# Mutating a nanobody against a c-type cytochrome

The target is a c-type cytochrome from Azoarcus taiwanensis, or possibly one domain of it. Proteins of this family carry covalently attached heme and usually transfer electrons.

Target sequence: MIAVGLSLPAAQAAEWLPTVFTFGASSAVAADIAKGEELAPRCVACHGAGGNSTIPKYPRLCGQHEEYLLKSMLAFRDGQRDDPEMAPQVMIYEDEDLAGLAAYFAAQKCE

The binder is a 126-residue nanobody, starting from this sequence: QVQLVESGGGLVQPGGSLRLSCAASGSILEARVSGWYRQAPGKQRELVAHISDSGRTRYADSVKGRFTISRDNAKNTVYLQMNSLKPEDTAVYYCNEAPEVYDGSGGGYPLFKFSWGQGTQVTVSS

Folding the sequences together gives this model.
Amino acid sequence: MIAVGLSLPAAQAAEWLPTVFTFGASSAVAADIAKGEELAPRCVACHGAGGNSTIPKYPRLCGQHEEYLLKSMLAFRDGQRDDPEMAPQVMIYEDEDLAGLAAYFAAQKCE
Amino acid sequence: QVQLVESGGGLVQPGGSLRLSCAASGSILEARVSGWYRQAPGKQRELVAHISDSGRTRYADSVKGRFTISRDNAKNTVYLQMNSLKPEDTAVYYCNEAPEVYDGSGGGYPLFKFSWGQGTQVTVSS
Repeated sequence: MIAVGLSLPAAQAAEWLPTVFTFGASSAVAADIAKGEELAPRCVACHGAGGNSTIPKYPRLCGQHEEYLLKSMLAFRDGQRDDPEMAPQVMIYEDEDLAGLAAYFAAQKCE
Repeated sequence: QVQLVESGGGLVQPGGSLRLSCAASGSILEARVSGWYRQAPGKQRELVAHISDSGRTRYADSVKGRFTISRDNAKNTVYLQMNSLKPEDTAVYYCNEAPEVYDGSGGGYPLFKFSWGQGTQVTVSS
């Protein structure tokens, strides 16, 4: 159990991050979260602030597992899930943008 | 609302090429991502390729290296150049596009929804 998720502090611990290598996920994930928050307003009309949807046909995103959120958005963008409302919303995003959105909504509390 | 019309489909032999066109008219989106989709009989529609407003492209794995998406803004047209066609590329091809910029000013209609045209049939058969 390695607490490699040192996402935000630029502390000296950053000098030797396992993320240097593999898929440098830790630092990228931290930047992705801030980017996700910046991108989140586009999602609000359907999914509610923080993903707290009150519209039955639009699922709540708050607190959903990050891996599932990312997998689902990639599937909509890349065509594996066909939905005429969701596909255009994610069509514009790169992998990094979607990773940020997934991290952002996974961290939200449902009201 | 923008109107999109697909054309350029046809019957072609395996290994052949076609270029599809997606012509936009009406209320043309200023900053947009455009995409080509296809649907074979009895299957779900799938993304083939998309191109961002800045020109960045993404392709389905099944078409990488064979298909090229491009945009001509002077003609408001997006193209799909399809080379090395295979029988599994047989489908009705559709285009669509979505706004890239979030309009947080909250004017009228915050939702954008794809609507599908007639498409253009591509048939790859010997």

Numbering runs sequentially along each chain, without an antibody scheme. The target's site spans helices and loops, combining Pro41 and Arg42 with the stretch from Arg77 to Asp95. There, nonpolar Pro88, Met91 and Ile92 lie between charged residues.

All structures and changes in binding described here are computed, and none is measured. Each variant is made from and compared with the incumbent, the best design so far.

## Y109F

Tyr109, in the binder's CDR3, has no steady target contact. Removing its hydroxyl is predicted to be neutral, so the starting design stays. Phe109 rests against the target's Pro41 and Arg42, but this contact brings no evident gain.

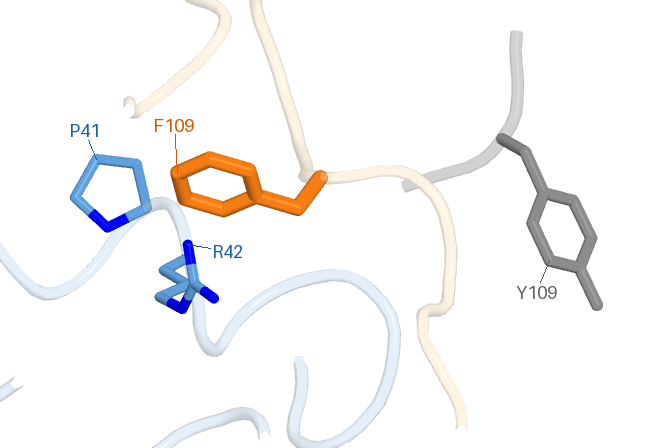
Y109F near Pro41 and Arg42, with the old side chain gray, the new one orange and target residues blue. Only one of the repeated predictions is pictured each time, with dashes for its possible hydrogen bonds; a bond that most other predictions lack is treated as absent in the text.

## Y102E, F112M and F114M

These mutations replace CDR3 aromatics. Tyr102 touches the target's Pro41 and Arg42, and Phe112 meets Pro88 and hydrogen-bonds through its backbone to Gln89. Phe114 covers Pro84, Ala87, Pro88 and Met91, with a backbone bond to Pro84.

The variant ranks far lower and cannot be placed reliably on the target. Losing so much rigid packing surface may be responsible, though no single mutation can be blamed.

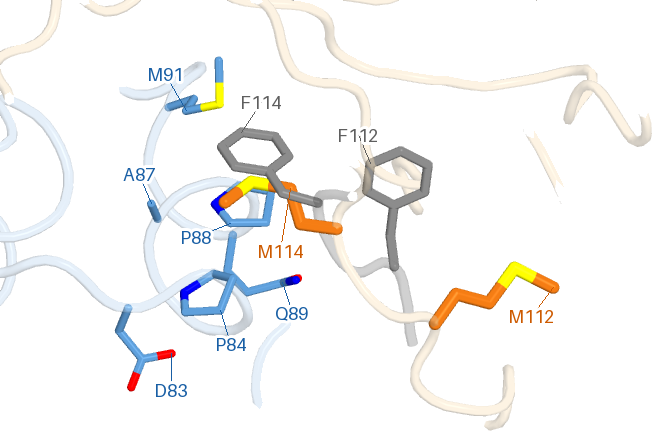
F114M and F112M beside the target's Pro84, Pro88, Gln89 and Met91.

## Y102D and F114A

Here Tyr102, which meets the target's Pro41 and Arg42, becomes aspartate, and Phe114, over Pro88 and Met91, becomes alanine. The predicted effect is strongly negative, again without a trustworthy pose. Both failed variants put an acid at 102 and alter 114, so those effects remain entangled.

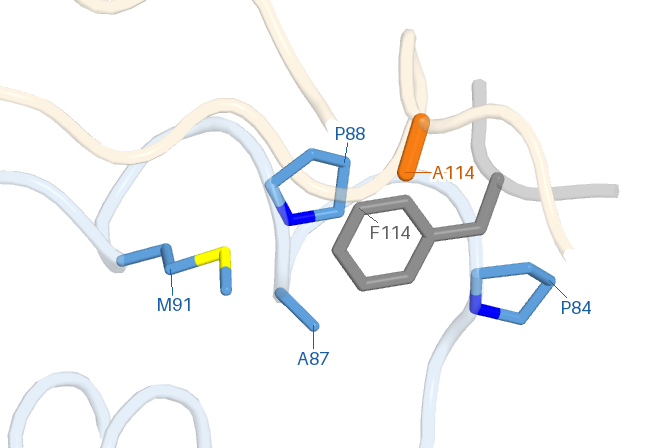
F114A beside the target's Pro84, Ala87, Pro88 and Met91.

## R58Q and Y109F

Arg58, in CDR2, forms salt bridges with the target's Glu94 and Asp95 but lies near the like-charged Arg77. Tyr109 has no regular partner. Changing both leaves the ranking about level, and the incumbent stays.

In a different pose, Gln58 hydrogen-bonds to the target's Phe76 backbone and touches Met91, while Phe109 finds no lasting contact. Relief from repulsion may offset the lost salt bridges.

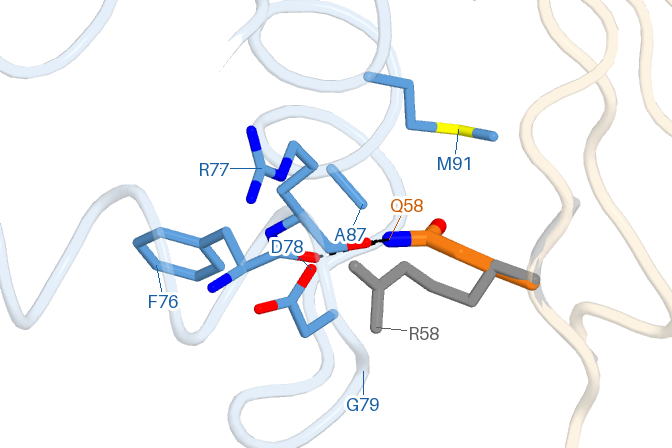
R58Q with the target's Phe76, Arg77 and Met91 among its neighbors.

## R56Y and R58S

Both CDR2 arginines pair with the target's Glu94, and Arg58 also reaches Asp95. Replacing them is predicted to destabilize the complex, and no dependable pose emerges. The acidic patch plausibly favors keeping a positive partner.

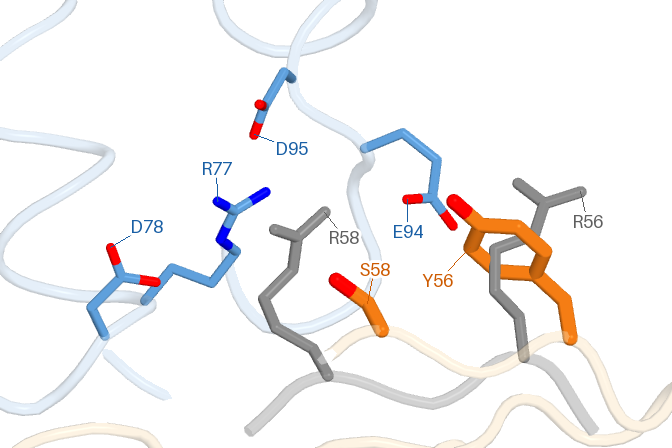
R58S and R56Y near the target's Arg77, Asp78, Glu94 and Asp95.

## R56Y, N96K and L111N

Arg56 pairs with the target's Glu94, while in CDR3 Asn96 grazes Met91 and Leu111 contacts Cys46. This combination is predicted to be highly deleterious, and its placement is uncertain. Losing a salt bridge, putting charge beside methionine or removing a hydrophobic contact could each contribute.

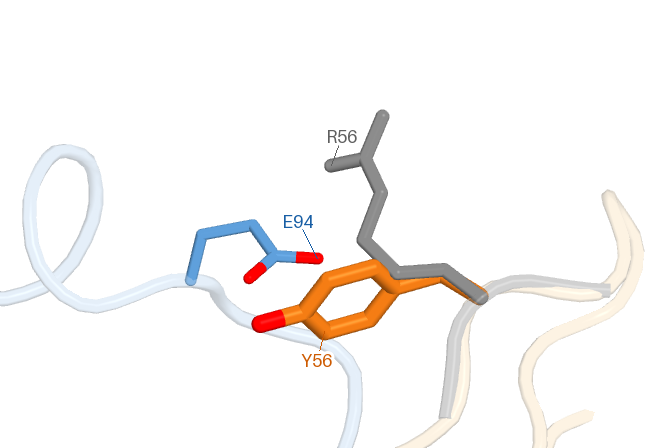
R56Y beside the target's Glu94.

## S52Y, P99E and Y109F

Neither Ser52 in CDR2 nor Tyr109 holds a steady contact, and the backbone of CDR3's Pro99 hydrogen-bonds to the target's Arg42. The variant ranks higher and becomes the incumbent, carrying all three mutations forward.

Tyr52 now lies against the target's Ile92, Phe109 meets Pro41 and Arg42, and Glu99 has no steady partner. The pose shifts and engages the framework: the binder's Tyr37 bonds to the Arg77 backbone, and its Arg45 pairs with Asp82. Some CDR3 packing is lost. Covering Ile92 with a ring may help, but this variant cannot separate the contributions.

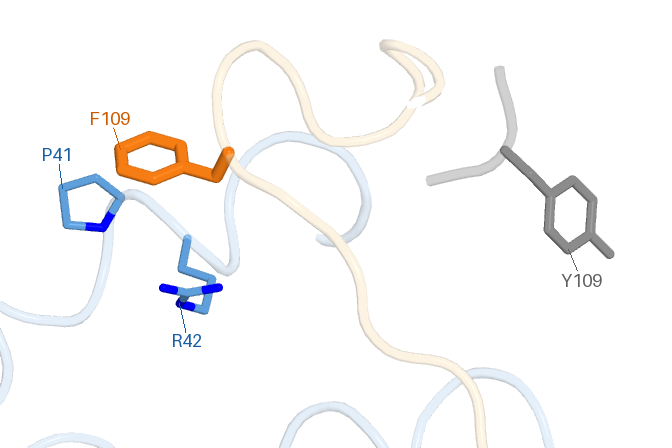
Y109F beside the target's Pro41 and Arg42.

## R58Q

Arg58 still sits between attraction to the target's Glu94 and Asp95 and repulsion from Arg77. Glutamine alone makes no appreciable predicted difference and is not kept. It hydrogen-bonds to Asp95, while the binder's Arg45 loses its salt bridge to Asp82. Gains and losses seem to cancel.

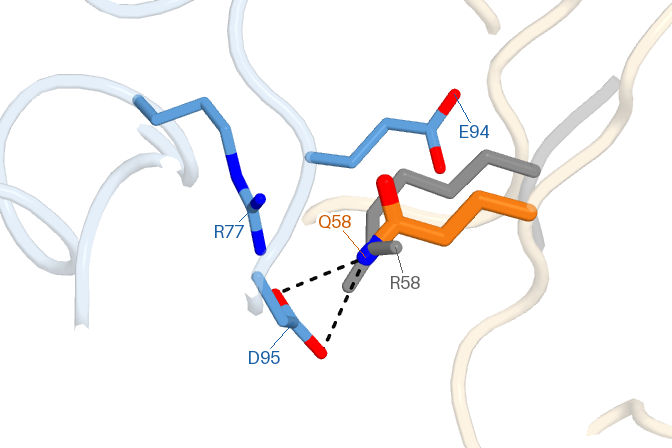
R58Q among the target's Arg77, Glu94 and Asp95.

## F114N

In the incumbent, Phe114 leans on the target's Ala87, Pro88 and Met91. Asparagine is predicted to stabilize the complex, and this variant takes over.

Asn114 keeps Pro88 and Met91 but drops Ala87, and the binder's His50 leaves Met91. These contacts do not explain the gain, although it suggests that this pose needs no ring at 114.

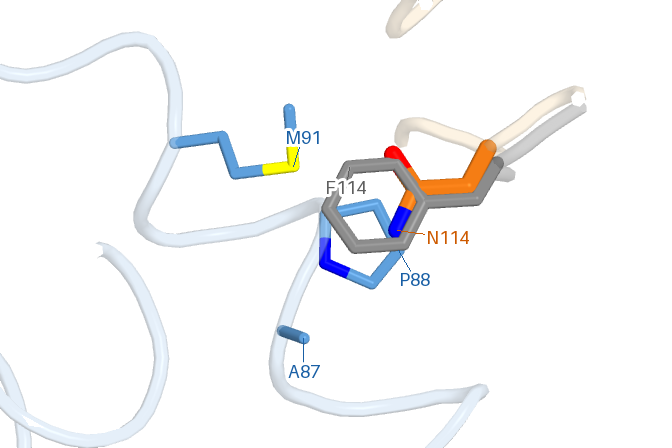
F114N beside the target's Ala87, Pro88 and Met91.

## A31L and R58Q

Ala31, in CDR1, makes no steady contact. Arg58 now presses against the target's Arg77 and forms a salt bridge with Asp78. The predicted effect is positive, and both mutations enter the incumbent.

Leu31 also lacks a steady partner, while Gln58 hydrogen-bonds to Asp95. The binder's Arg45 gains a bond to the Gly79 backbone, Ala98 reaches Met91 and Phe112 settles against Gln89. Removing charge beside Arg77 may matter more now, but R58Q was neutral earlier, and Leu31 could act indirectly.

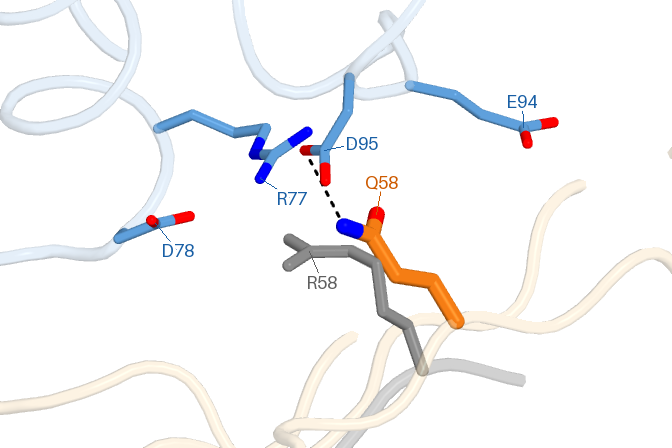
R58Q near the target's Arg77, Asp78, Glu94 and Asp95.

## Q58Y, A98Y and N114P

Gln58 bonds to the target's Asp95, Ala98 touches Met91, and Asn114 touches Pro88 and Met91. With all three replaced, the design ranks much lower.

Tyr58 meets Asp78, Tyr98 covers Pro88 and Met91, and Pro114 retains only Pro88. Despite new CDR2 contacts, the binder's Tyr37 loses its hold on Arg77 through Gly79. Added bulk may pry that framework contact away.

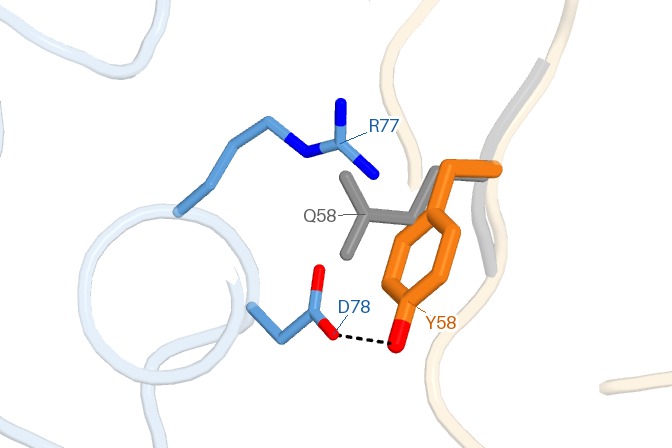
Q58Y beside the target's Arg77 and Asp78.

## Y52A, F109M and F112V

Tyr52 lies against the target's Ile92 and Glu94, Phe109 against Pro41 and Arg42, and Phe112 against Pro88, Gln89 and Ile92. Removing these rings is predicted to destabilize the complex severely.

Ala52 only brushes Met91, Met109 keeps just Pro41, and Val112 keeps just Gln89. The pose moves, and the binder's Tyr37 leaves Arg77 through Gly79. The replacements probably cover too little surface.

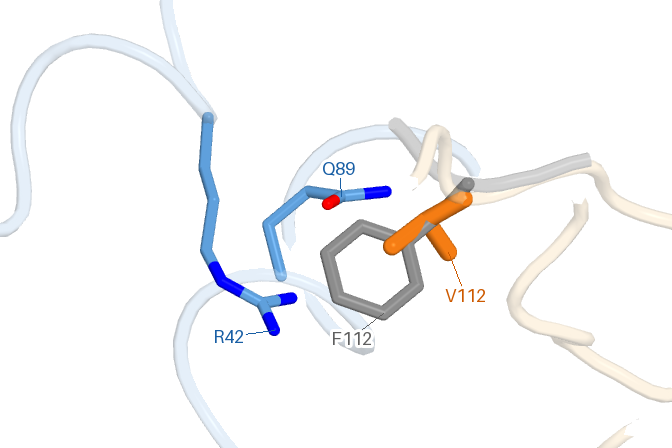
F112V with the target's Arg42 and Gln89.

## Y52N, F109I and F112Y

The same rings, covering the target's Ile92, Pro41 and Pro88 respectively, receive different replacements. The predicted effect is again strongly negative.

Asn52 bonds to the Met91 backbone, Ile109 preserves its position's contacts, and Tyr112 bonds to Arg42 while leaving Pro88 and Gln89. Framework packing also thins. New hydrogen bonds apparently fail to repay the lost packing.

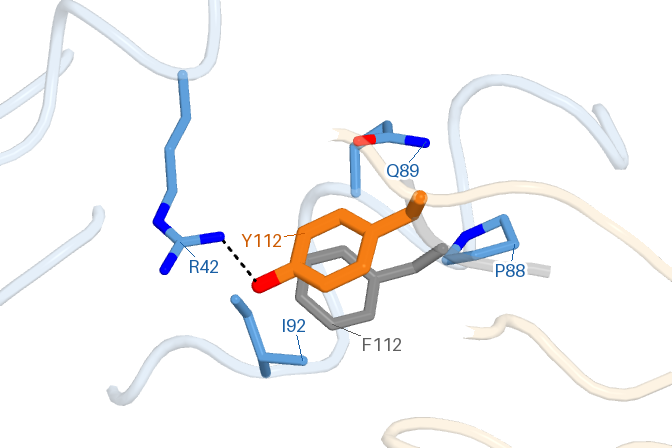
F112Y among the target's Arg42, Pro88, Gln89 and Ile92.

## R32S

Arg32, in CDR1, only skims the target's Ile92. Serine here is predicted to be highly deleterious.

Ser32 makes no steady contact, the binder's Arg45 loses its bonds to Gly79 and Gln80, and Tyr52 leaves Glu94. Arg32's own contact cannot explain so large an effect. It may support the loops or supply useful overall charge.

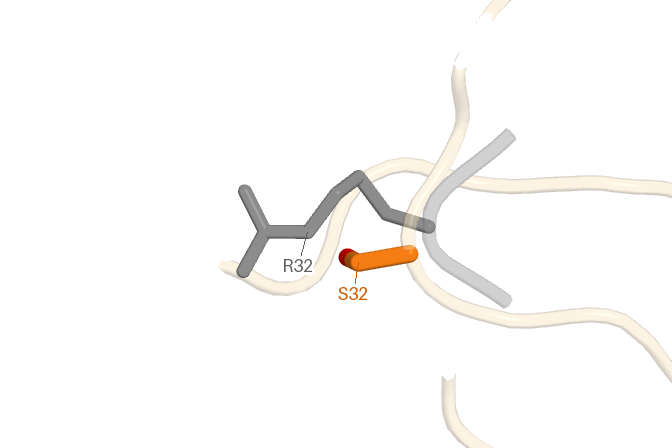
R32S, with no target residue close enough to be drawn.

## N96W

Asn96 rests against the target's Met91. The tryptophan variant ranks lower.

Trp96 still touches Met91, and the binder's Tyr37 now does too, but Tyr37 leaves Asp78 and Gly79, and Val33 loses Met91. Aromatic rings often suit methionine, yet this one may crowd an occupied space.

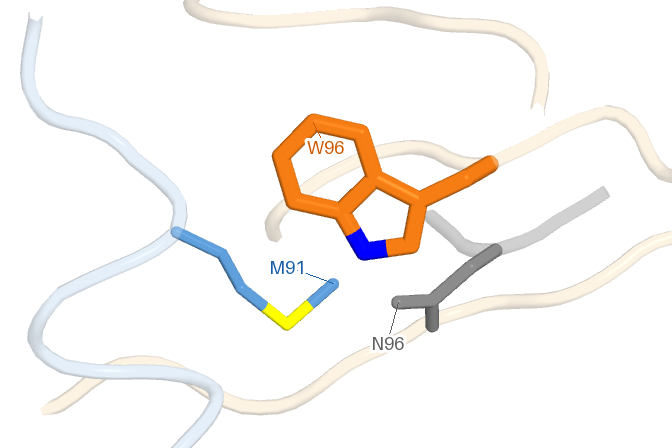
N96W beside the target's Met91.

## R56K, F112L and N114D

Arg56 pairs with the target's Glu94, Phe112 spans Pro88, Gln89 and Ile92, and Asn114 contacts Pro88 and Met91. These chemically modest changes rank far lower and yield no credible pose. Burying aspartate against nonpolar residues could be costly, as could losing the ring or the arginine's geometry.

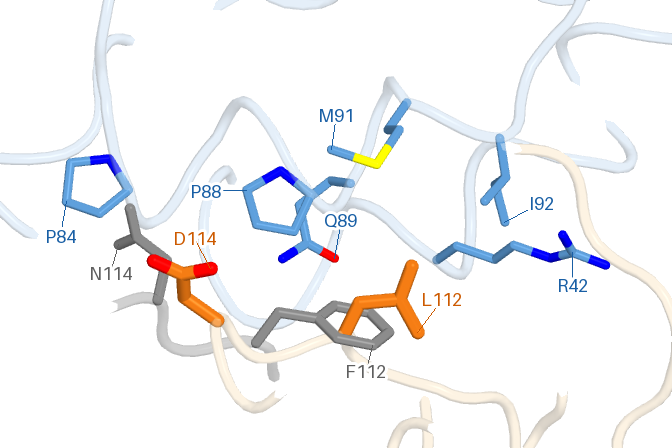
F112L and N114D near the target's Pro88, Gln89, Met91 and Ile92.

## Y52S

This mutation restores the original serine where Tyr52 covers the target's Ile92 and Glu94. It is predicted to destabilize the complex greatly.

Ser52 scarcely reaches Met91, and the binder's Arg45, Gln58 and Ala98 lose contacts too. This single change isolates Tyr52's importance and suggests that its ring steadies the wider interface, consistent with the alanine and asparagine variants.

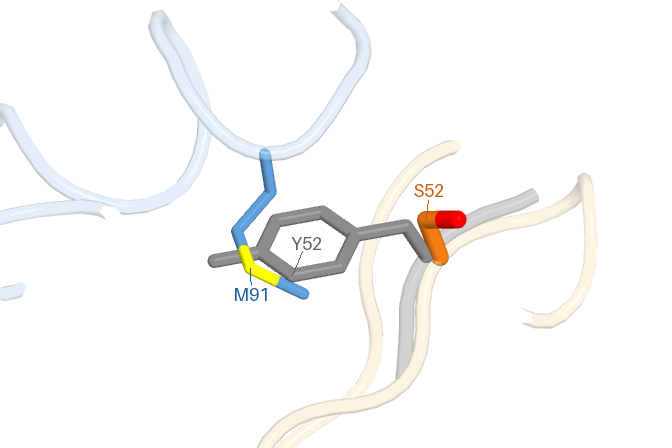
Y52S near the target's Met91.

## R56N and E97T

Arg56 forms a salt bridge with the target's Glu94, and CDR3's Glu97 lightly touches Met91. The predicted effect of replacing both is negative.

Asn56 hydrogen-bonds to Glu94, Thr97 remains marginal, and the binder's Tyr37 and Gln44 lose packing. A neutral bond may substitute poorly for the charged pair, although E97T could share the blame.

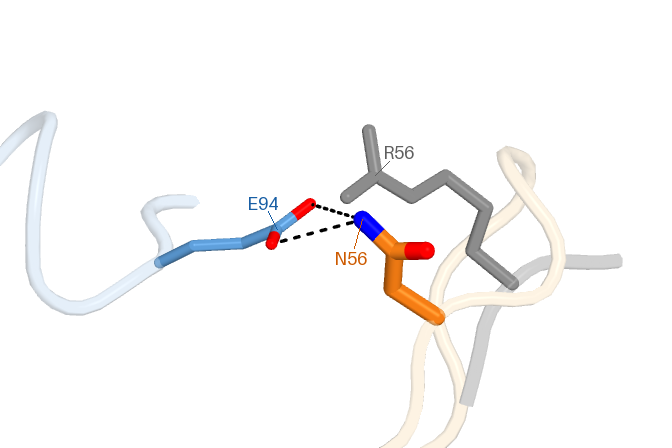
R56N beside the target's Glu94.

## The resulting design

The best design carries A31L, S52Y, R58Q, P99E, Y109F and F114N. It ranks far higher than the start, with moderate confidence in its predicted interface.

Final sequence: QVQLVESGGGLVQPGGSLRLSCAASGSILELRVSGWYRQAPGKQRELVAHIYDSGRTQYADSVKGRFTISRDNAKNTVYLQMNSLKPEDTAVYYCNEAEEVYDGSGGGFPLFKNSWGQGTQVTVSS

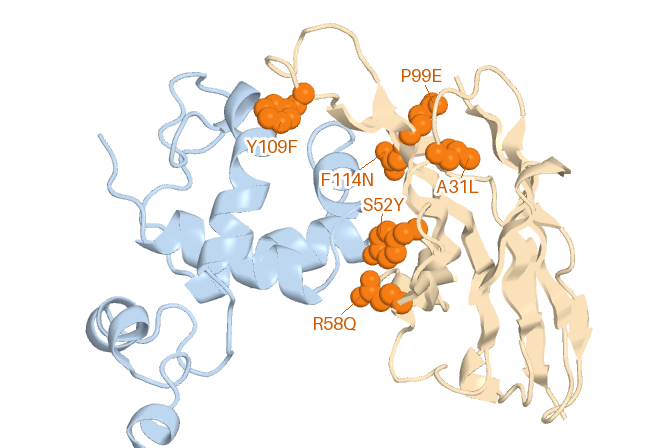
The final complex, with the target pale blue, the binder pale orange and mutated side chains as orange spheres.

## What this target wants

The predictions favor covering the target's Pro88, Met91 and Ile92 with well-fitted side chains. Tyrosine at binder position 52 has the clearest support. Phenylalanines at 112 and 109, the latter facing Pro41 and Arg42, belong to the favored arrangement, though their replacements come only in combinations. Around Met91, compact residues suit: Val33, Asn96, Ala98 and Asn114.

At the polar edges, the predictions favor the binder's Arg56 opposite Glu94 and accept neutral Gln58 opposite Asp95. Framework residues Tyr37, Gln44, Arg45 and Leu47 hold the target from Arg77 to Asp82, and many lower-ranked variants loosen that grip.

The changes to avoid, by these predictions, are shrinking Tyr52, adding bulk beside Met91, stripping several aromatics together and trimming the binder's Arg32 merely because it makes little contact.